# Side-chain choices in a minibinder for a TonB-like protein

The target is a TonB-like protein from Rhodospirillaceae, possibly a single domain of it: MDTNQQGTVLVRALVGTDGRPRDVRIWETSGFRLLDTAAEAAVRGWTFEPAYWNGRHTEAWVQVPVHFVLR

The starting design is an 83-residue minibinder: MEFEIIRYEDEDGNIVNIVFVGEGNYVVAIILKDGEDYLFHVLYDPETEEYEIYTEDDEDEVREILDSVISKEEFIELLEELR

Folding the sequences together gives this model.
Amino acid sequence: MDTNQQGTVLVRALVGTDGRPRDVRIWETSGFRLLDTAAEAAVRGWTFEPAYWNGRHTEAWVQVPVHFVLR
Amino acid sequence: MEFEIIRYEDEDGNIVNIVFVGEGNYVVAIILKDGEDYLFHVLYDPETEEYEIYTEDDEDEVREILDSVISKEEFIELLEELR
């Protein structure tokens, strides 16, 4: 078991018209449960700039790299 | 976006890794002991220095394992360091 857990998780979030994520998915795992869980939890709490199409806000997927470093 | 993980290791080589993922109160943690991992969430209140643990695993087992690896006082110090 690798106890030096650090790396990057690629997360995809469906950003609603209000800027809040409506669905959050791990696109690329770091290989560590801690990092994947933390990345998903972090992104669920964020607010994003909503997408714009034809003069209206629209739902859209965004991809977010989340990095973790050992202190 | 970049997050810092804080690692605690006891005398037996057991590990607790923690990371804040919300505005100061929400932590994700994992215990690594005897080749097993135990993932849990922590809601920490720095004003009262109290915390709540939540897990998809067996909560009683996670609490028992955590207590075996780190004292409550040391765990609170770890949570404060992460802030």

All structures and binding effects here come from computer models rather than measurements.

The binder's first strand pairs with a target strand, forming backbone hydrogen bonds from binder M1, F3 and I5 to target H67, V69 and R71. Binder F3 sits among target A42, W46, V66 and F68. The rest of the sheet covers the helical surface bearing target R33, L34, T37, A38 and A41, and reaches the target's N-terminal loop. Each mutant is compared with the parent sequence, meaning the best design so far.

## The sheet and its outer strands

Q: Binder G35, in the fourth strand, only grazes target M1. What does G35->Y do?

A: The predicted effect is strongly negative, and the change is dropped. The mutant cannot be placed reliably on the target. Tyrosine may be too bulky here, or the backbone may need glycine's flexibility.

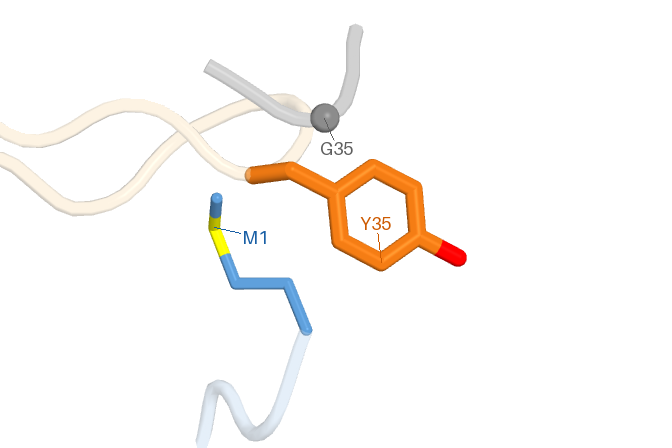
G35->Y overlaid on the parent's pose near target M1, with the old residue gray, the new one orange and the target's residues blue. Throughout, dashed lines are the polar contacts of just the one model drawn; the description keeps to bonds found in a majority of the models.

Q: Binder V28, in the third strand, rests against target L34, T37 and A38. How does V28->L fare?

A: The modelled interaction is about the same, so valine stays. Leucine meets the same residues, suggesting room for either aliphatic side chain, although binder V21 loses target A42 and binder E81 loses a hydrogen bond to target R71.

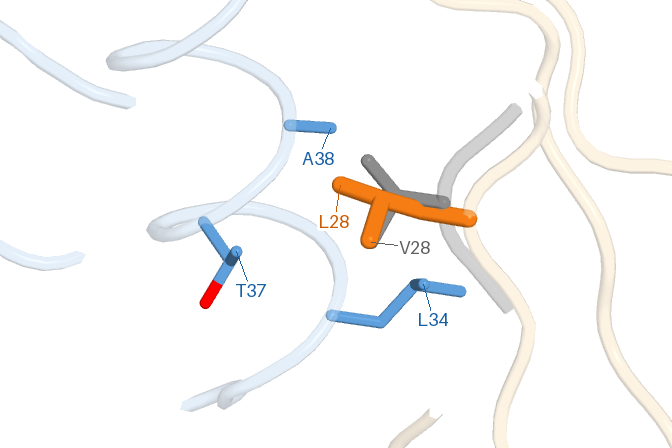
V28->L beside target L34, T37 and A38.

Q: Binder E2, in the first strand, touches target H67 and V69, while binder L39, in the fourth, lies against target R33, L34 and T37. What follows from E2->D/L39->Y?

A: The calculation heavily disfavors the pair, and neither change is kept. No dependable binding arrangement emerges. The shorter acid, the larger ring or both could be responsible.

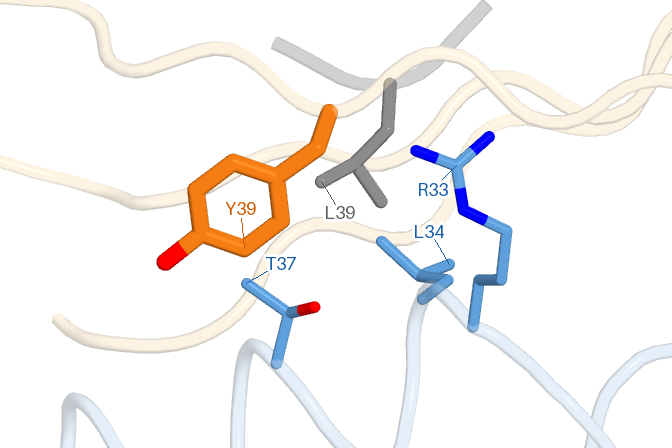
L39->Y overlaid on the parent's pose, with target R33, L34 and T37.

Q: Binder E4, in the first strand, forms a salt bridge with target R71. What happens with E4->W?

A: The modelled interaction gets much weaker, and glutamate stays. Tryptophan lies against target R71 but cannot balance its charge. The binder also shifts, gaining some contacts while its E2, F3 and I5 lose target H67, A42 and L34, respectively. The salt bridge probably helps position the strand.

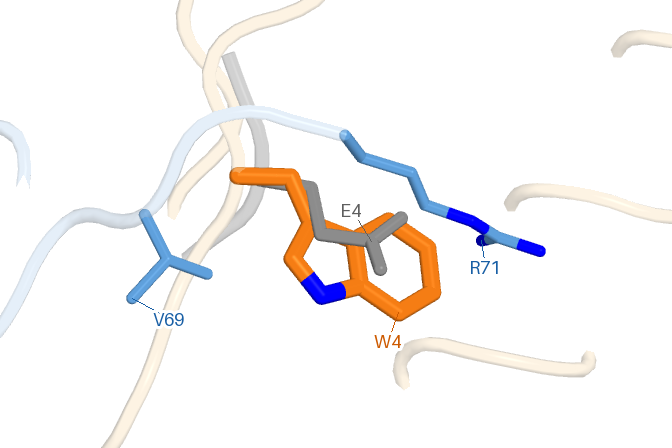
E4->W with target V69 and R71.

Q: What does L39->M do where the binder's leucine meets target R33, L34 and T37?

A: Its predicted effect is negative, so the parent sequence stands. Methionine reaches the same residues, but binder I5 loses target L34, and binder I6 and E81 lose contacts with target R71. A flexible, unbranched chain may seat the sheet less precisely.

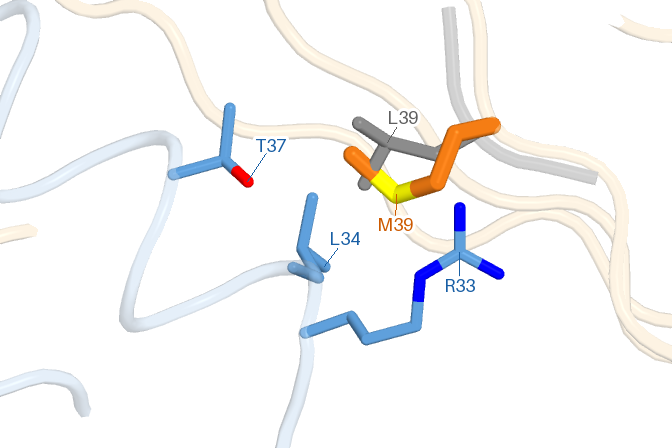
L39->M against target R33, L34 and T37.

Q: And L39->W, facing the same patch of target helix?

A: This mutant is strongly disfavored by the calculation and is set aside. Its position on the target is uncertain, plausibly because the broad indole ring does not fit the space leucine occupies.

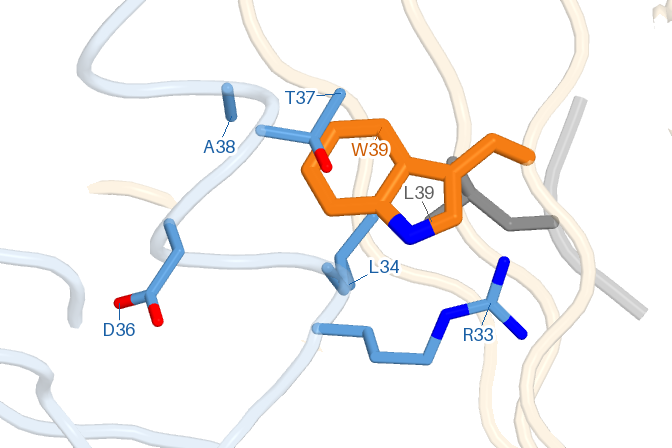
L39->W overlaid on the parent's pose, with target R33, L34, D36, T37 and A38.

## The second strand and its neighbors

Q: Binder V19, in the second strand, touches target F68. What is the effect of V19->L?

A: The modelled interaction gets weaker, and valine is retained. Leucine keeps target F68 and adds L34 and A38, while binder I5 loses target L34. The extra bulk may disturb neighboring packing even as it creates contacts.

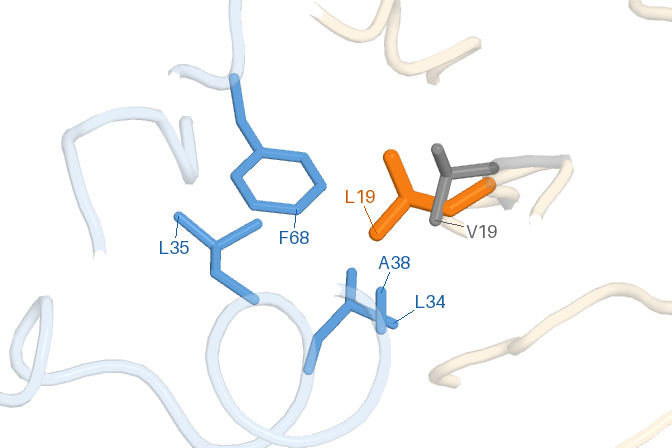
V19->L among target L34, L35, A38 and F68.

Q: On the same strand, binder I15 leans on T3 in the target's N-terminal loop. How does I15->A turn out?

A: The calculation disfavors it, so isoleucine remains. Alanine makes no consistent target contact, probably because a methyl group is too short to support the loop.

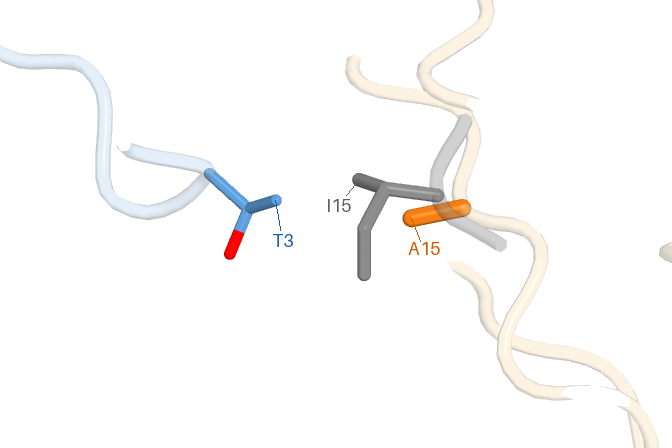
I15->A near target T3.

Q: Binder R7, in the first strand, hydrogen-bonds to target T3 and touches L70, and binder V19 contacts target F68. What comes of R7->K/V19->E?

A: The predicted effect is very negative, and both changes are discarded. The model finds no trustworthy placement. Burying glutamate against a hydrophobic surface is a likely cost, but it cannot be separated from the effect of replacing arginine.

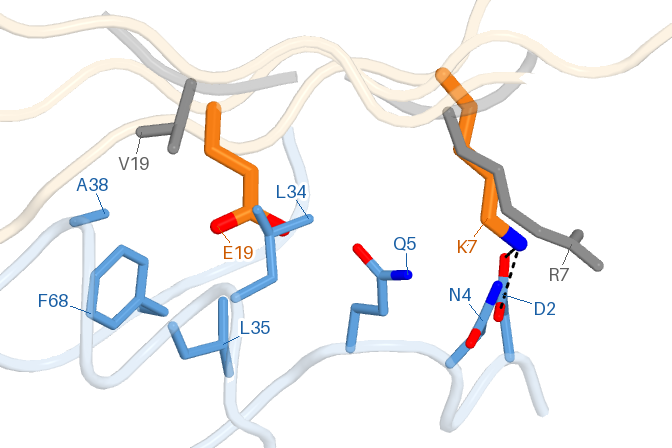
R7->K/V19->E with target D2, N4, Q5, L34, L35, A38 and F68.

## Across the target's helix and strand

Q: Binder I6, in the first strand, lies against target R71, and binder D37, in the fourth, forms a salt bridge with target R33. What does I6->D/D37->R do?

A: It weakens the modelled interaction and is not carried forward. Binder D6 only brushes target R71, and binder R37 makes glancing contact with target D2 and Q5 in place of the bridge. Lost packing and lost charge pairing could each contribute.

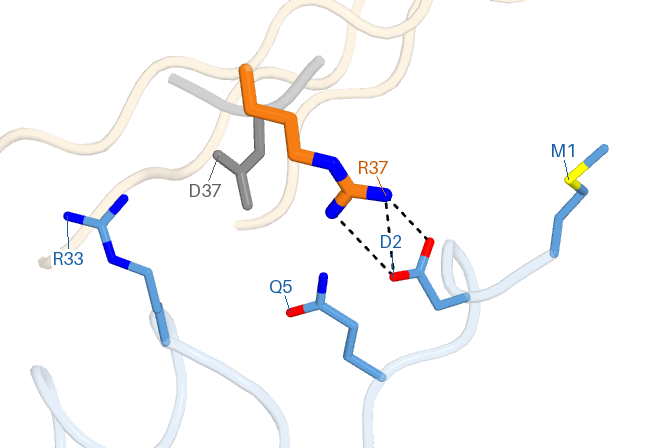
D37->R with target M1, D2, Q5 and R33.

Q: Binder Y26, in the third strand, covers target A41. What about Y26->W?

A: The calculation disfavors this change by a wide margin, and tyrosine stays. With no reliable complex to inspect, contacts cannot explain the result, though the larger ring may fit poorly against the helix.

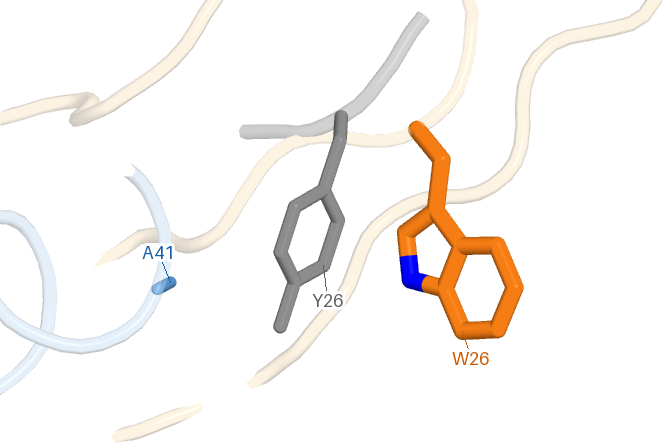
Y26->W overlaid on the parent's pose beside target A41.

Q: The side chain of binder I5 meets target L34, L35, F68 and L70, whereas binder L43, in the fourth strand, has no regular target partner. How does I5->V/L43->P fare?

A: The predicted effect is positive, and this mutant becomes the parent sequence. Binder V5 keeps the backbone hydrogen bonds and target F68 and L70, but gives up L34 and L35. Binder P43 has no lasting target contact. Elsewhere, binder R7 gains hydrogen bonds to target N4 and the T3 backbone, binder V19 reaches target A38, and binder V28 leaves the helix. The smaller valine, a proline-induced bend or both may let the sheet settle differently, so neither change can take the credit alone.

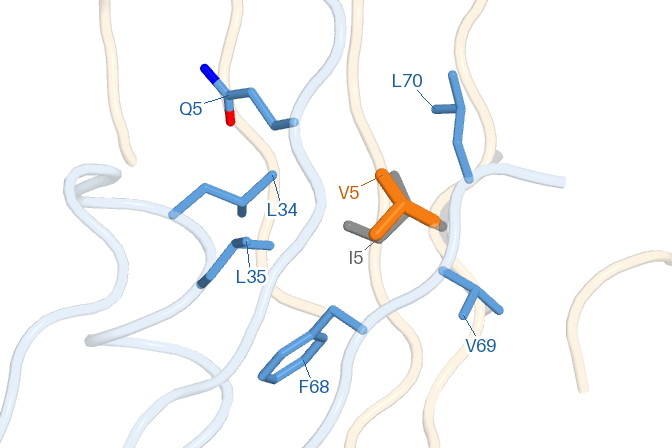
I5->V with target Q5, L34, L35, F68, V69 and L70.

Q: In the new parent sequence, binder L39 still contacts target R33, L34 and T37. What does L39->A do?

A: The modelled interaction gets far weaker, so leucine is kept. Alanine retains only target R33, and a new contact between binder H41 and target T37 apparently does not replace the missing hydrophobic bulk.

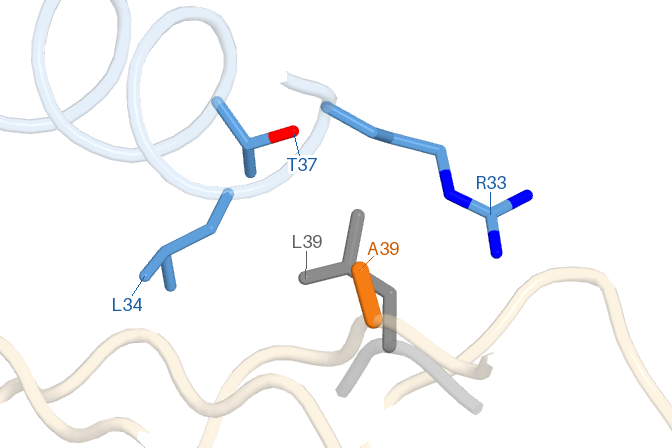
L39->A facing target R33, L34 and T37.

Q: How does L39->S behave at that same site?

A: The predicted effect is negative, and the parent sequence is unchanged. Small, polar serine has no persistent target contact, which suggests the patch is left uncovered. The contacts do not explain why it costs less than alanine.

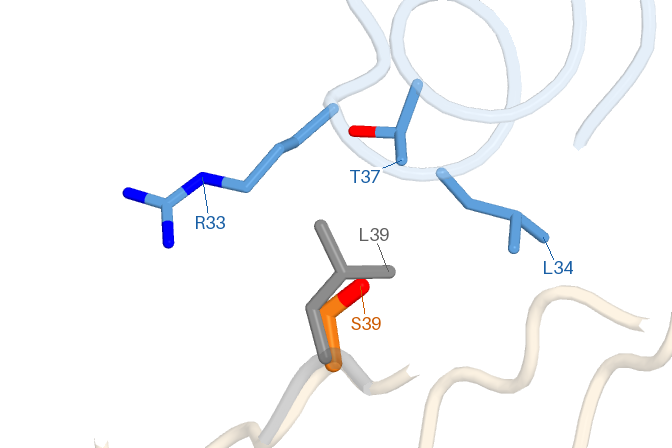
L39->S facing target R33, L34 and T37.

## The paired strand and the face of the sheet

Q: Binder M1 rests on target W46 and bonds to the backbone of target H67, while binder I15 touches target T3. What results from M1->H/I15->N?

A: The pair is strongly disfavored by the calculation and is dropped. Both new residues keep those partners, but binder R7 and N17 lose hydrogen bonds to the target T3 backbone. More polar side chains may pack less well at either site; their separate effects are unknown.

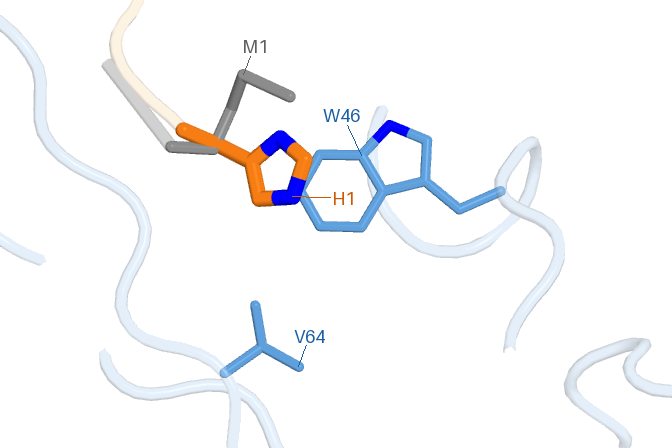
M1->H beside target W46 and V64.

Q: Binder A29, in the third strand, touches target L34 in the current parent sequence. What does A29->L do?

A: The modelled interaction gets stronger, making this the new parent sequence. Leucine still meets target L34 and probably covers it more fully. Binder V5 and N17 gain contact with target Q5, although binder R7 and N17 give up some hydrogen bonds to that loop.

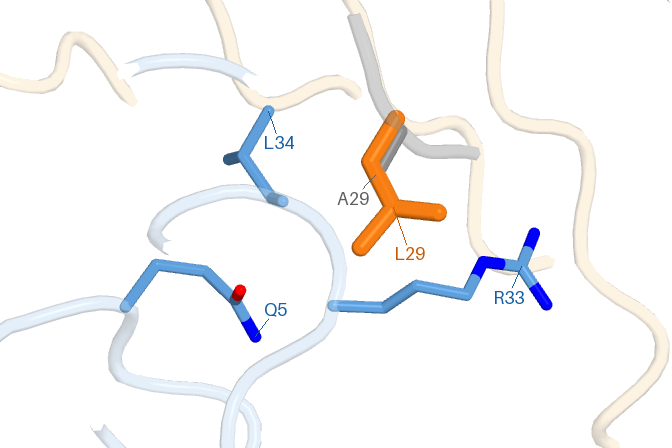
A29->L with target Q5, R33 and L34.

Q: Binder E4 pairs with the charge of target R71, and binder L39 lies against target R33, L34 and T37. What happens with E4->K/L39->V?

A: A large negative effect is predicted, and neither change is adopted. Lysine places a positive charge beside target R71, and the shorter valine misses target L34. Repulsion and poorer packing are both plausible causes.

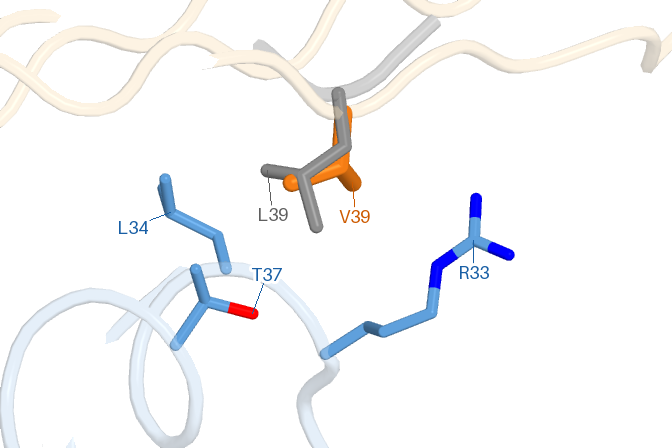
L39->V with target R33, L34 and T37.

## The interface as a whole

The best design carries I5->V/A29->L/L43->P, and the calculation strongly favors it over the start, with a confidently modelled interface.

Its sequence is: MEFEVIRYEDEDGNIVNIVFVGEGNYVVLIILKDGEDYLFHVPYDPETEEYEIYTEDDEDEVREILDSVISKEEFIELLEELR

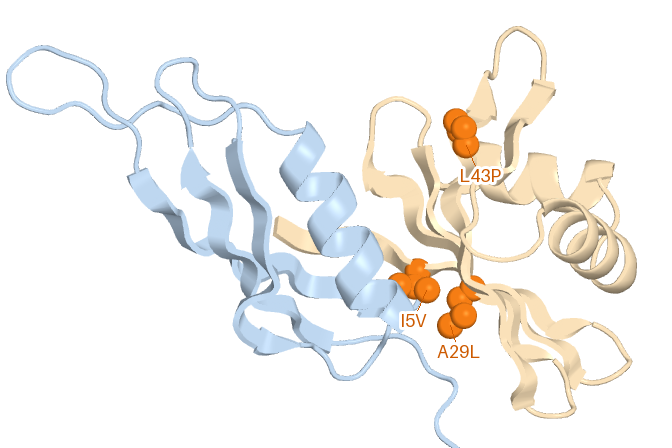
The final complex, with the target pale blue, the binder pale orange and the side chains that differ from the start as orange spheres.

The predictions favor a binder strand paired with the target backbone at P65, H67, V69 and R71. Binder M1, F3 and V5 make those bonds while their hydrophobic side chains cover target W46, F68 and L70. Acids suit the flanking arginines, with binder E4 and E81 at target R71 and binder D37 at target R33. Binder R7 and I15 support target T3 through hydrogen bonding and nonpolar contact.

Against the target helix, the predictions favor aliphatic side chains of fitting size. Binder V27 and L29 now face it in place of V28 and I30, which suggests that the third strand has shifted by one residue. Valine is preferred to leucine at binder position 19, leucine to alanine at 29, and leucine to every replacement tried alone at 39. The calculations argue against tryptophan at binder positions 4, 26 and 39, tyrosine at 35 and alanine at 15. Less directly, because these changes come in pairs, they also discourage a charge at binder position 19 and basic residues opposite the target's arginines.